Biochemist: This site on GlpE, a thiosulfate sulfurtransferase from Pasteurellaceae, mixes charged and aromatic side chains with polar loops. How does an antibody Fv cover the greasy parts while compensating the polar groups for the water they lose?

The target sequence is: MTTDIATVTAQQAWQQVQDNQAVLLDIRDLKNFSYRHPPQAFHLTNQSYGEFLDRYDYDFPILVMCYHGVSSLNVAHFLIEQGFDHVASVQGGFEGWLRAGLPYESDLQSE

The starting Fv is: VH: QVQLVQSGAEVKKPGSSVKVSCKASGYTSRDVFYHWVRQAPGQGLEWMGEIFLINDDTDYNQRFKGRVTITADESTSTAYMELSSLRSEDTAVYYCARDDIRSGNPFDIWGQGTLVTVSS VL: DIVMTQTPLSLSVTPGQPASISCRSSQSPLLFFGGSNPHWYLQKPGQSPQLLIYEGSFRFSGVPDRFSGSGSGTDFTLKISRVEAEDVGVYYCMQKSQSTITFGQGTKLEIK

Predicted complex (target, then binder):
């Protein structure tokens, strides 16, 4: 059972990232991330988790994003249990990001 | 909406190869994965592999690596799966399915299936 | 690889009664990172599989609200609140991880 996890809209998340007030963690699989992801997003994986811990203090605001807005709640809860003070989930995930018309980057080679 | 129409049933001899096609009709997008899933008679579903239409990047179930090749032709909106060195155990219905990466709904559209029978 | 184990493998249900199908993963696809799971499909007799539930609990477009998905950790459940004749078929759970896609063995649902 997930406790009440703070949420933000995609628009609010982008604003905070642009203002360097939070880091956006994208927890989608590599293929989805490589296809399209928010600019400045940190791709959080089991492999990158150590790097994430090295880069960000526990009091720095964290925004978690999945594809549809469900699994990010569980990851946000996990991060709170690890000691992060300010964690929120992005409503609607990357699907909501795209519907809001927000920018994205791609790692795929263009043809 | 989009439909996936597969090539017709085939009868093959052991040791030969089969190539099954999967044509998307209706509105199509390059932002899709095509997956291949097979089902032996009376058995469950088994994922074989995928291709990303934009860059032809493929990924295969390790069980089939070396015998399966998945390709696509953007100009005809058609994906192909070729299985070589056929055995009787490869007798199955072969499905294609779509994963539209923009929607994030896995396998939201499936083809009608193609029966491949391997017999001497 | 993550193994998905369904129980029961076969169900016989009186129309109007509820049904419940369990799916257990060999490790939690939600414990750390790699996307939301599982997804649920119905294969009606003689038909291709169709998506019912994605990311554990979301109903796909056109799926009746008598279908619901739930679960956490390694234990997931598909419920049908009132089984109808058109619900006959084989139900599969599926996980999509960074490296593999695997299906459960299937649960055949029949009407008594």
């Amino acid at each position: 059972m997930t406790t009440d996890i703070a949420t933000v809209t995609a628009q609010q998340a982008w604003q905070q990232v642009q203002d360097n007030q939070a880091v956006l963690l994208d927890i989608r699989d590599l293929k989805n991330f490589s296809y399209r992801h928010p600019p400045q997003a940190f791709h959080l994986t089991n492999q990158s988790y150590g790097e994430f811990l090295d880069r960000y203090d526990y009091d720095f605001p964290i925004l978690v994003m999945c594809y549809h807005g469900v699994s990010s709640l569980n990851v946000a809860h996990f991060l709170i249990e690890q000691g992060f003070d300010h964690v929120a989930s992005v409503q609607g995930g990357f699907e909501g990001w795209l519907r809001a018309g927000l920018p994205y980057e791609s790692d795929l080679q263009s043809e | 909406q989009v439909q996936l129409v597969q090539s017709g049933a085939e009868v093959k001899k052991p040791g030969s190869s089969v190539k099954v096609s999967c044509k998307a009709s209706g509105y199509t997008s390059r932002d899709v994965f095509y997956h291949w899933v097979r089902q032996a008679p009376g058995q469950g579903l088994e994922w074989m592999g995928e291709i990303f239409l934009i860059n032809d990047d493929t990924d295969y179930n390790q069980r089939f690596k070396g015998r399966v090749t998945i390709t696509a032709d953007e100009s005809t909106s058609t994906a192909y799966m070729e299985l070589s060195s056929l055995r009787s155990e490869d007798t199955a219905v072969y499905y294609c399915a779509r994963d539209d990466i923009r929607s994030g709904n896995p396998f939201d559209i499936w083809g009608q299936g193609t029966l491949v029978t391997v017999s001497s | 690889d993550i193994v998905m184990t369904q129980t029961p493998l076969s169900l016989s249900v009186t129309p109007g009664q509820p049904a419940s199908i369990s799916c257990r993963s060999s490790q939690s696809p939600l414990l750390f990172f790699g996307g939301s799971n599982p997804h649920w499909y119905l294969q009606k007799p003689g038909q291709s599989p169709q998506l019912l539930i994605y990311e554990g609990s979301f109903r796909f477009s056109g799926v009746p609200d008598r279908f619901s998905g739930s679960g956490s950790g390694t234990d997931f459940t598909l419920k049908i609140s009132r089984v109808e004749a058109e619900d006959v078929g084989v139900y599969y759970c599926m996980q999509k991880s960074q490296s593999t896609i695997t299906f459960g063995q299937g649960t055949k649902l029949e009407i008594k």

Structural biologist: We can compare mutants, each built on the best design so far, the reference. All structures and effects here come from a prediction model, and real binding may differ. Binder residues carry HC or LC for heavy or light chain, and unprefixed residues belong to the target. Numbering runs sequentially along each chain, without an antibody scheme.

Biochemist: Is the mutant with HC Asp31Arg and LC Phe58Tyr a stronger binder than the start?

Structural biologist: No, it is predicted to be weaker. In the start, HC Asp31 in CDR-H1 hydrogen-bonds to Tyr35 and forms a salt bridge with Arg36, while LC Phe58 in CDR-L2 rests against His68 and Val70. Arginine might repel Arg36, but the mutant cannot be placed reliably enough to tell.

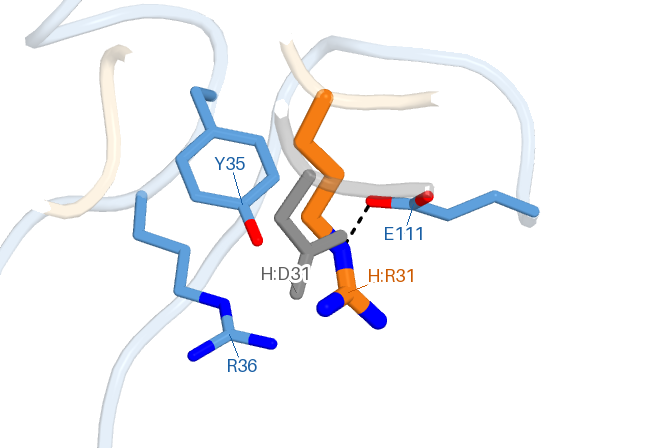
HC Asp31Arg near Tyr35, Arg36 and Glu111, with the old side chain gray, the new one orange and target residues blue. These views use one predicted model apiece and draw its polar contacts as dashes; the text counts only contacts that most of the models share.

Biochemist: Do HC Asp59Ile and LC Phe32Pro improve or worsen binding?

Structural biologist: They worsen predicted binding. HC Asp59 in CDR-H2 pairs with Lys31, and LC Phe32 in CDR-L1 lies against Asn46. Isoleucine removes the charge and proline restricts the backbone. Either could hurt, though the mutant's binding geometry is uncertain.

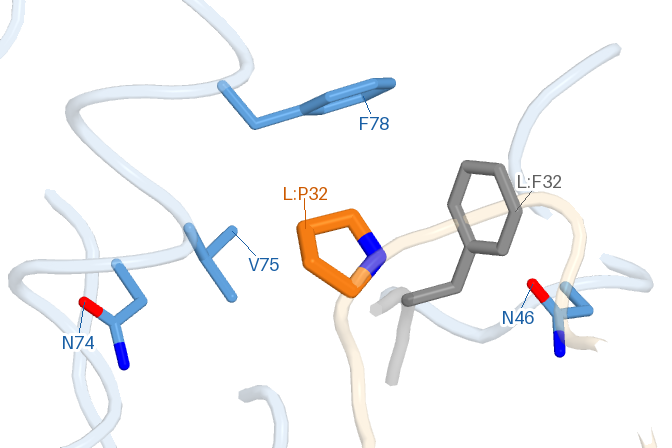
LC Phe32Pro with Asn46, Asn74, Val75 and Phe78.

Biochemist: Tighter or looser after LC Phe33Ile?

Structural biologist: Tighter in the model, so this becomes the reference. The CDR-L1 phenylalanine contacts Leu44, Thr45, Tyr49 and Val75. Isoleucine keeps Leu44 and Thr45, reaches Ile27 and makes a backbone hydrogen bond to Asn46. LC Leu31 also gains Phe78, and LC Asn37 gains Ser71, suggesting that a smaller hydrophobic side chain lets the whole loop settle.

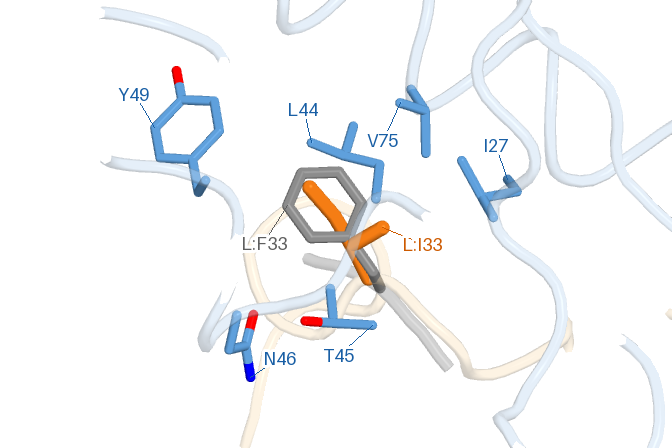
LC Phe33Ile among Ile27, Leu44, Thr45, Asn46, Tyr49 and Val75.

Biochemist: Is binding diminished with HC Arg30Lys, HC Asp31Glu and LC Gly34Ala?

Structural biologist: Yes, computed binding is diminished. HC position 30 has no lasting contact either way, and HC Glu31 keeps Tyr35 while pairing with Arg36. In CDR-L1, LC Gly34 makes backbone-to-backbone hydrogen bonds with Ile27 and Asp29, whereas alanine merely leans on Ile27. That loss is a plausible cause, but the salt bridge from HC Asp57 to Lys31 also goes.

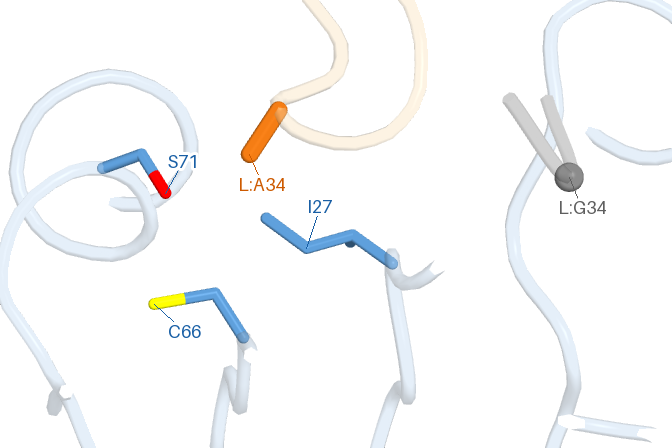
LC Gly34Ala near Ile27, Cys66 and Ser71, with the old binder overlaid on the new pose.

Biochemist: Does LC Gly34Asn alone strengthen binding?

Structural biologist: No, predicted binding gets weaker. Asparagine replaces glycine's bonds with hydrogen bonds to the backbone of Ile27, Arg28 and Leu44, and touches Thr45. However, HC Ile54 loses Leu108, HC Asp57 loses Lys31 and LC Asn37 loses Ser71. Those costs may outweigh the local gain.

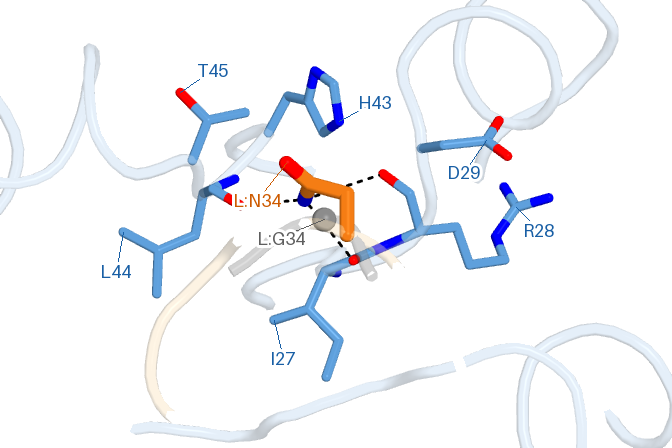
LC Gly34Asn with Ile27, Arg28, Asp29, Leu44 and Thr45.

Biochemist: Weaker or stronger with HC Gly104Leu and LC Tyr54Arg?

Structural biologist: Far weaker, by prediction. HC Gly104 in CDR-H3 grazes Tyr67 and His68, and the framework residue LC Tyr54 sits against His68. Leucine may crowd that spot, and arginine gives up an aromatic ring, but no dependable structure emerges to check either idea.

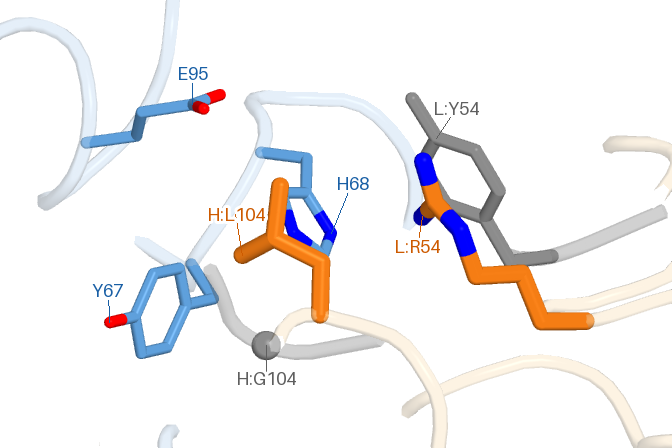
HC Gly104Leu and LC Tyr54Arg near Tyr67, His68 and Glu95.

Biochemist: Is the mutant with HC Asn105Thr and LC Asn37Pro stronger than the reference?

Structural biologist: No, it is modelled as weaker. HC Asn105 in CDR-H3 only brushes His68, and threonine makes no stable contact. In CDR-L1, proline keeps LC Asn37's packing with Ser71 but lacks its hydrogen bond to Asn74. Binder contacts with Lys31, Phe78 and Leu108 also drop away, so the cost may extend beyond that bond.

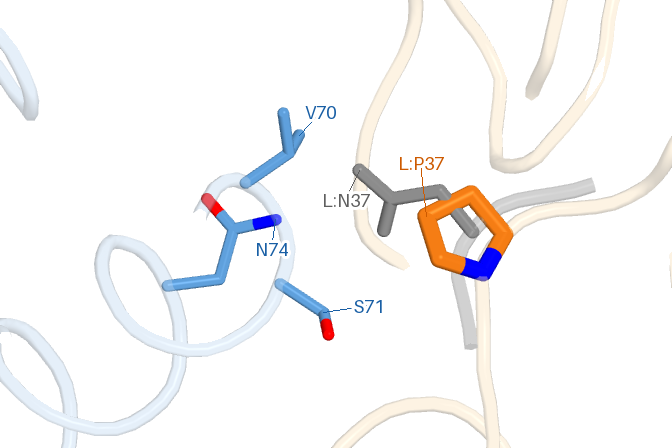
LC Asn37Pro beside Val70, Ser71 and Asn74.

Biochemist: Can you tell me whether HC Asp99Gln, HC Pro106Tyr and LC Phe32Asn improve or worsen binding?

Structural biologist: They greatly improve predicted binding, and all three enter the reference. In CDR-H3, HC position 99 has no persistent contact before or after, and HC Tyr106 just reaches His68. LC Asn32 gives up phenylalanine's faint touch on Asn46. Elsewhere, HC Asn105 gains a hydrogen bond to the target's Asn32, and LC Asn37 loses its packing with Ser71. These modest changes don't explain so large a gain.

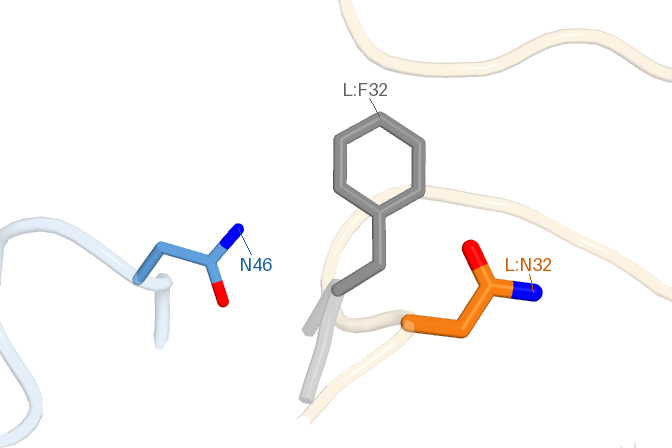
LC Phe32Asn beside Asn46.

Biochemist: Tighter or looser after HC Asn105Arg and HC Tyr106Leu?

Structural biologist: Looser, the model says. HC position 105 trades its hydrogen bond to the target's Asn32 for a salt bridge with Glu95, and HC position 106 loses its light contact with His68. A new charge pair may not repay the cost of shedding water, although either substitution could be responsible.

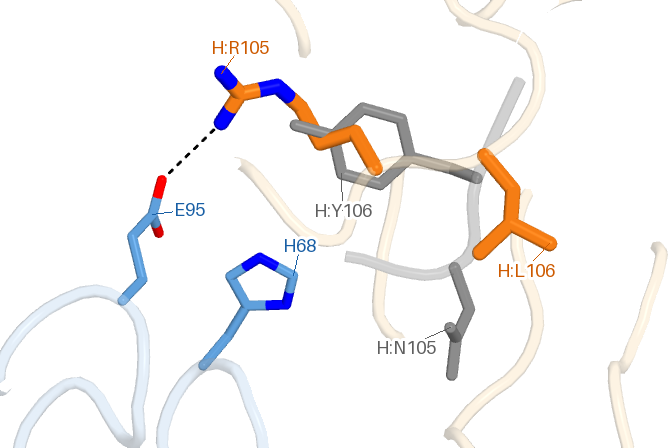
HC Asn105Arg and HC Tyr106Leu with His68 and Glu95, the old binder overlaid on the new pose.

Biochemist: Is binding diminished when HC Ile54Leu is combined with LC Gly34Asn?

Structural biologist: No, it is predicted to be enhanced, and both join the reference. In CDR-H2, isoleucine only skims Tyr35 and Leu108, while leucine packs against Tyr35 and Glu111. LC Asn34 replaces glycine's backbone bond to Ile27 with bonds to the backbone of Ile27, Arg28 and Leu44, and lies against Arg28, Asp29 and Thr45. Since it does worse alone in the earlier reference, its value may depend on context, or the leucine may carry the gain.

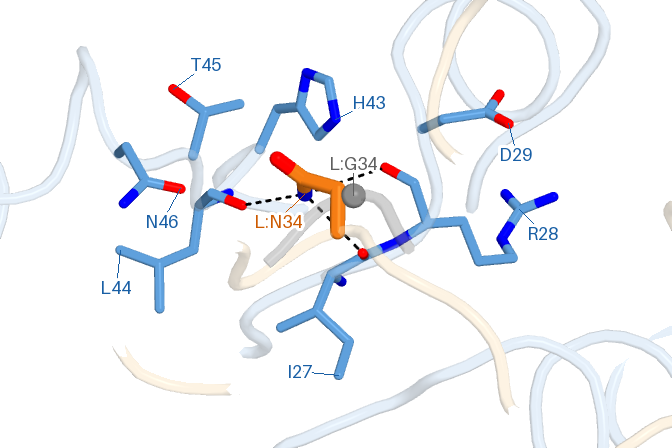
LC Gly34Asn among Ile27, Arg28, Asp29, Leu44, Thr45 and Asn46.

Biochemist: Do HC Asp57Trp and LC Ile33Tyr strengthen binding?

Structural biologist: No, binding is expected to weaken. Tryptophan in CDR-H2 covers the target's Leu30, Lys31, Ser34 and Leu108 but sacrifices the Lys31 salt bridge. LC Tyr33 loses isoleucine's hold on Ile27, Leu44 and Asn46, and CDR-H3 loses backbone bonds to Tyr67. As with phenylalanine, a ring seems to suit LC position 33 less well, though it isn't isolated here.

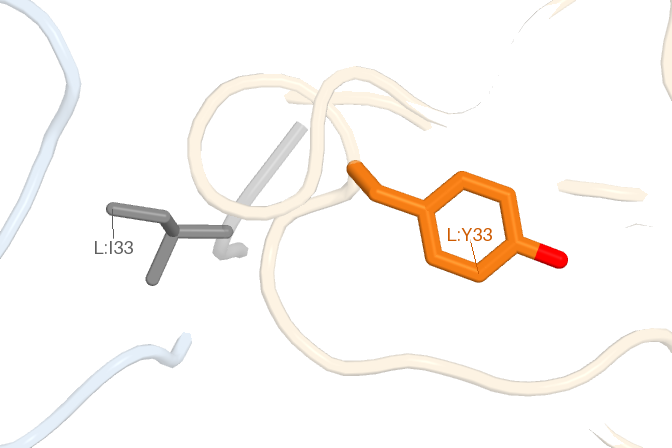
LC Ile33Tyr, with the old binder overlaid on the new pose and no target residue near enough to draw.

Biochemist: Weaker or stronger with LC Asn34Leu and LC Ser99Trp?

Structural biologist: Much weaker in the prediction. Leucine contacts Leu44, Thr45, Asn46 and Val75, but its side chain cannot replace asparagine's hydrogen bonds to the target backbone. LC Trp99 in CDR-L3 reaches the target's Leu30, where serine has no regular partner. The added hydrophobic contact apparently fails to offset the lost polar bonds, including those from CDR-H3 to the target's Asn32 and Tyr67.

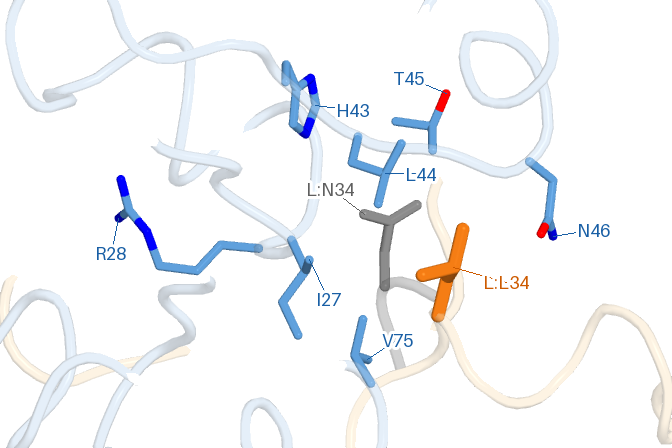
LC Asn34Leu with Ile27, Arg28, Leu44, Thr45, Asn46 and Val75.

Biochemist: Do HC Thr58Asp and LC Tyr54Gly make a stronger binder than the reference?

Structural biologist: No, a weaker one, as computed. HC Thr58 in CDR-H2 has a marginal contact with Lys31. Aspartate forms no pair there, and neighbouring HC Asp57 loses its own. Glycine removes the ring against His68. Both mutants lacking LC Tyr54 fare worse, which suggests the ring matters, though each carries another substitution.

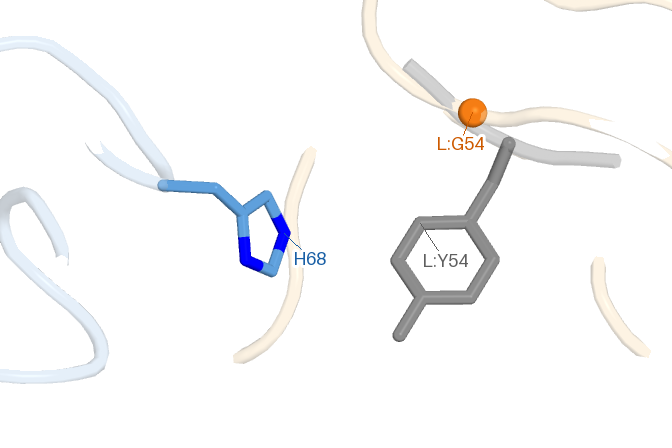
LC Tyr54Gly beside His68.

Biochemist: Do HC Asp31Leu, HC Phe52Leu and LC Leu30Ile improve or worsen binding?

Structural biologist: They worsen it in the model. HC Leu31 stays against Tyr35 without aspartate's hydrogen bond, and HC Leu52 in CDR-H2 loses phenylalanine's contact with that ring. LC Ile30 in CDR-L1 keeps Phe78 and adds a backbone bond to Asn46. CDR-H3 gives up backbone bonds to Tyr67 and His68 while gaining other hydrogen bonds, so no single cause stands out.

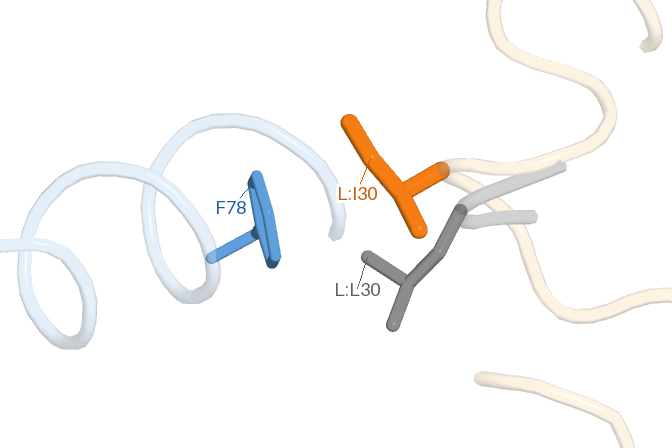
LC Leu30Ile beside Phe78.

Biochemist: Tighter or looser after HC Asp31Ile and LC Phe58Pro?

Structural biologist: Predicted tighter, making this the reference. HC Ile31 packs against Tyr35 without the hydrogen bond, and LC Pro58 keeps Val70 but releases His68. HC Phe52, HC Asp57 and HC Ile101 gain packing with Lys31, while HC Glu50 loses its salt bridge to it, and HC Phe52 and HC Leu54 leave Tyr35. Burying the lysine's hydrocarbon stem may help, but neither substitution can be credited alone.

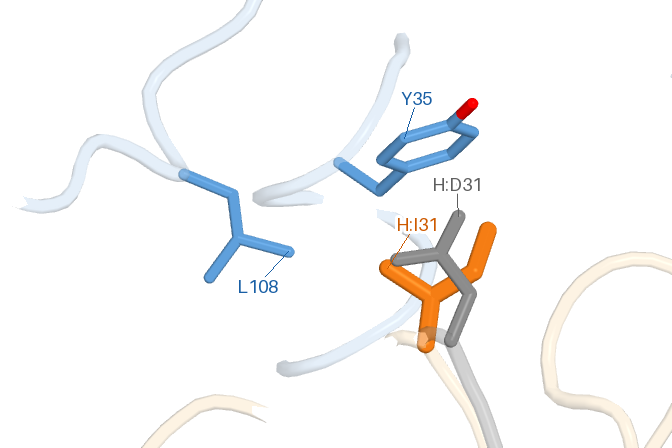
HC Asp31Ile near Tyr35 and Leu108, with the old binder overlaid on the new pose.

Biochemist: Is binding diminished in the LC Asn34Trp mutant?

Structural biologist: Yes, predicted binding falls sharply. Tryptophan spreads over Leu44, Thr45, Asn46, Tyr49, Val75 and Phe78 and hydrogen-bonds to Asn46, but asparagine's bonds to the target backbone vanish. LC Pro29 loses Val75 and Phe78, and LC Leu30 loses its bond to Asn46. The large ring probably displaces its own loop.

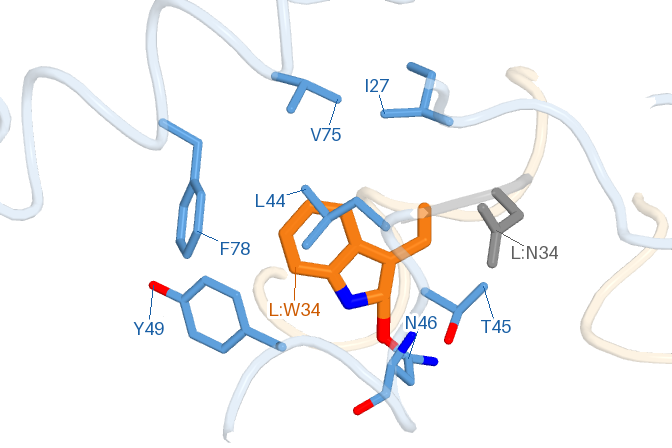
LC Asn34Trp among Ile27, Leu44, Thr45, Asn46, Tyr49, Val75 and Phe78.

Biochemist: Which design is best overall?

Structural biologist: The one carrying HC Asp31Ile, HC Ile54Leu, HC Asp99Gln, HC Pro106Tyr, LC Phe32Asn, LC Phe33Ile, LC Gly34Asn and LC Phe58Pro. It is predicted to bind far better than the start, with a confidently modelled interface.

Its sequence is: VH: QVQLVQSGAEVKKPGSSVKVSCKASGYTSRIVFYHWVRQAPGQGLEWMGEIFLLNDDTDYNQRFKGRVTITADESTSTAYMELSSLRSEDTAVYYCARQDIRSGNYFDIWGQGTLVTVSS VL: DIVMTQTPLSLSVTPGQPASISCRSSQSPLLNINGSNPHWYLQKPGQSPQLLIYEGSPRFSGVPDRFSGSGSGTDFTLKISRVEAEDVGVYYCMQKSQSTITFGQGTKLEIK

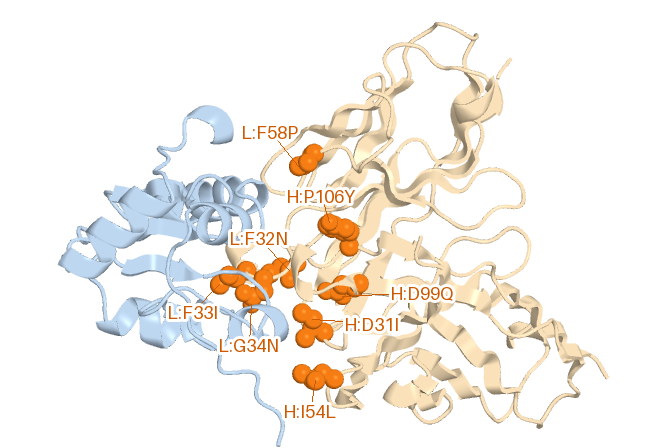
The whole final complex, with the target pale blue, the binder pale orange and side chains that differ from the start as orange spheres.

Biochemist: So what does this target want from a binder?

Structural biologist: The predictions favor a closely seated CDR-L1. That means a compact hydrophobic isoleucine at LC 33 against Ile27 and Leu44, nonpolar LC Pro29 and LC Leu30 on Phe78, backbone bonds to Asn46, and LC Asn37 bonding to Asn74. LC 34 does best when it hydrogen-bonds to the target backbone, as glycine or, in the later background, asparagine.

They also favor surrounding Lys31 with aromatic HC Phe33 and HC Phe52, aliphatic HC Ile101 and acidic HC Asp57. Tyr35 takes packing from HC Ile31 and CDR-H3, while His68 takes the ring of LC Tyr54 and a backbone bond from HC Ser103. HC Gln99, HC Tyr106 and LC Asn32 are favored as a set, for reasons the contacts leave open.

The predictions argue against aromatics at LC 33 and hydrophobic side chains at LC 34, especially bulky ones. More tentatively, they discourage removing LC Tyr54 or the charge at HC 57. At this site, extra packing seems a poor trade for hydrogen bonds to the target's backbone.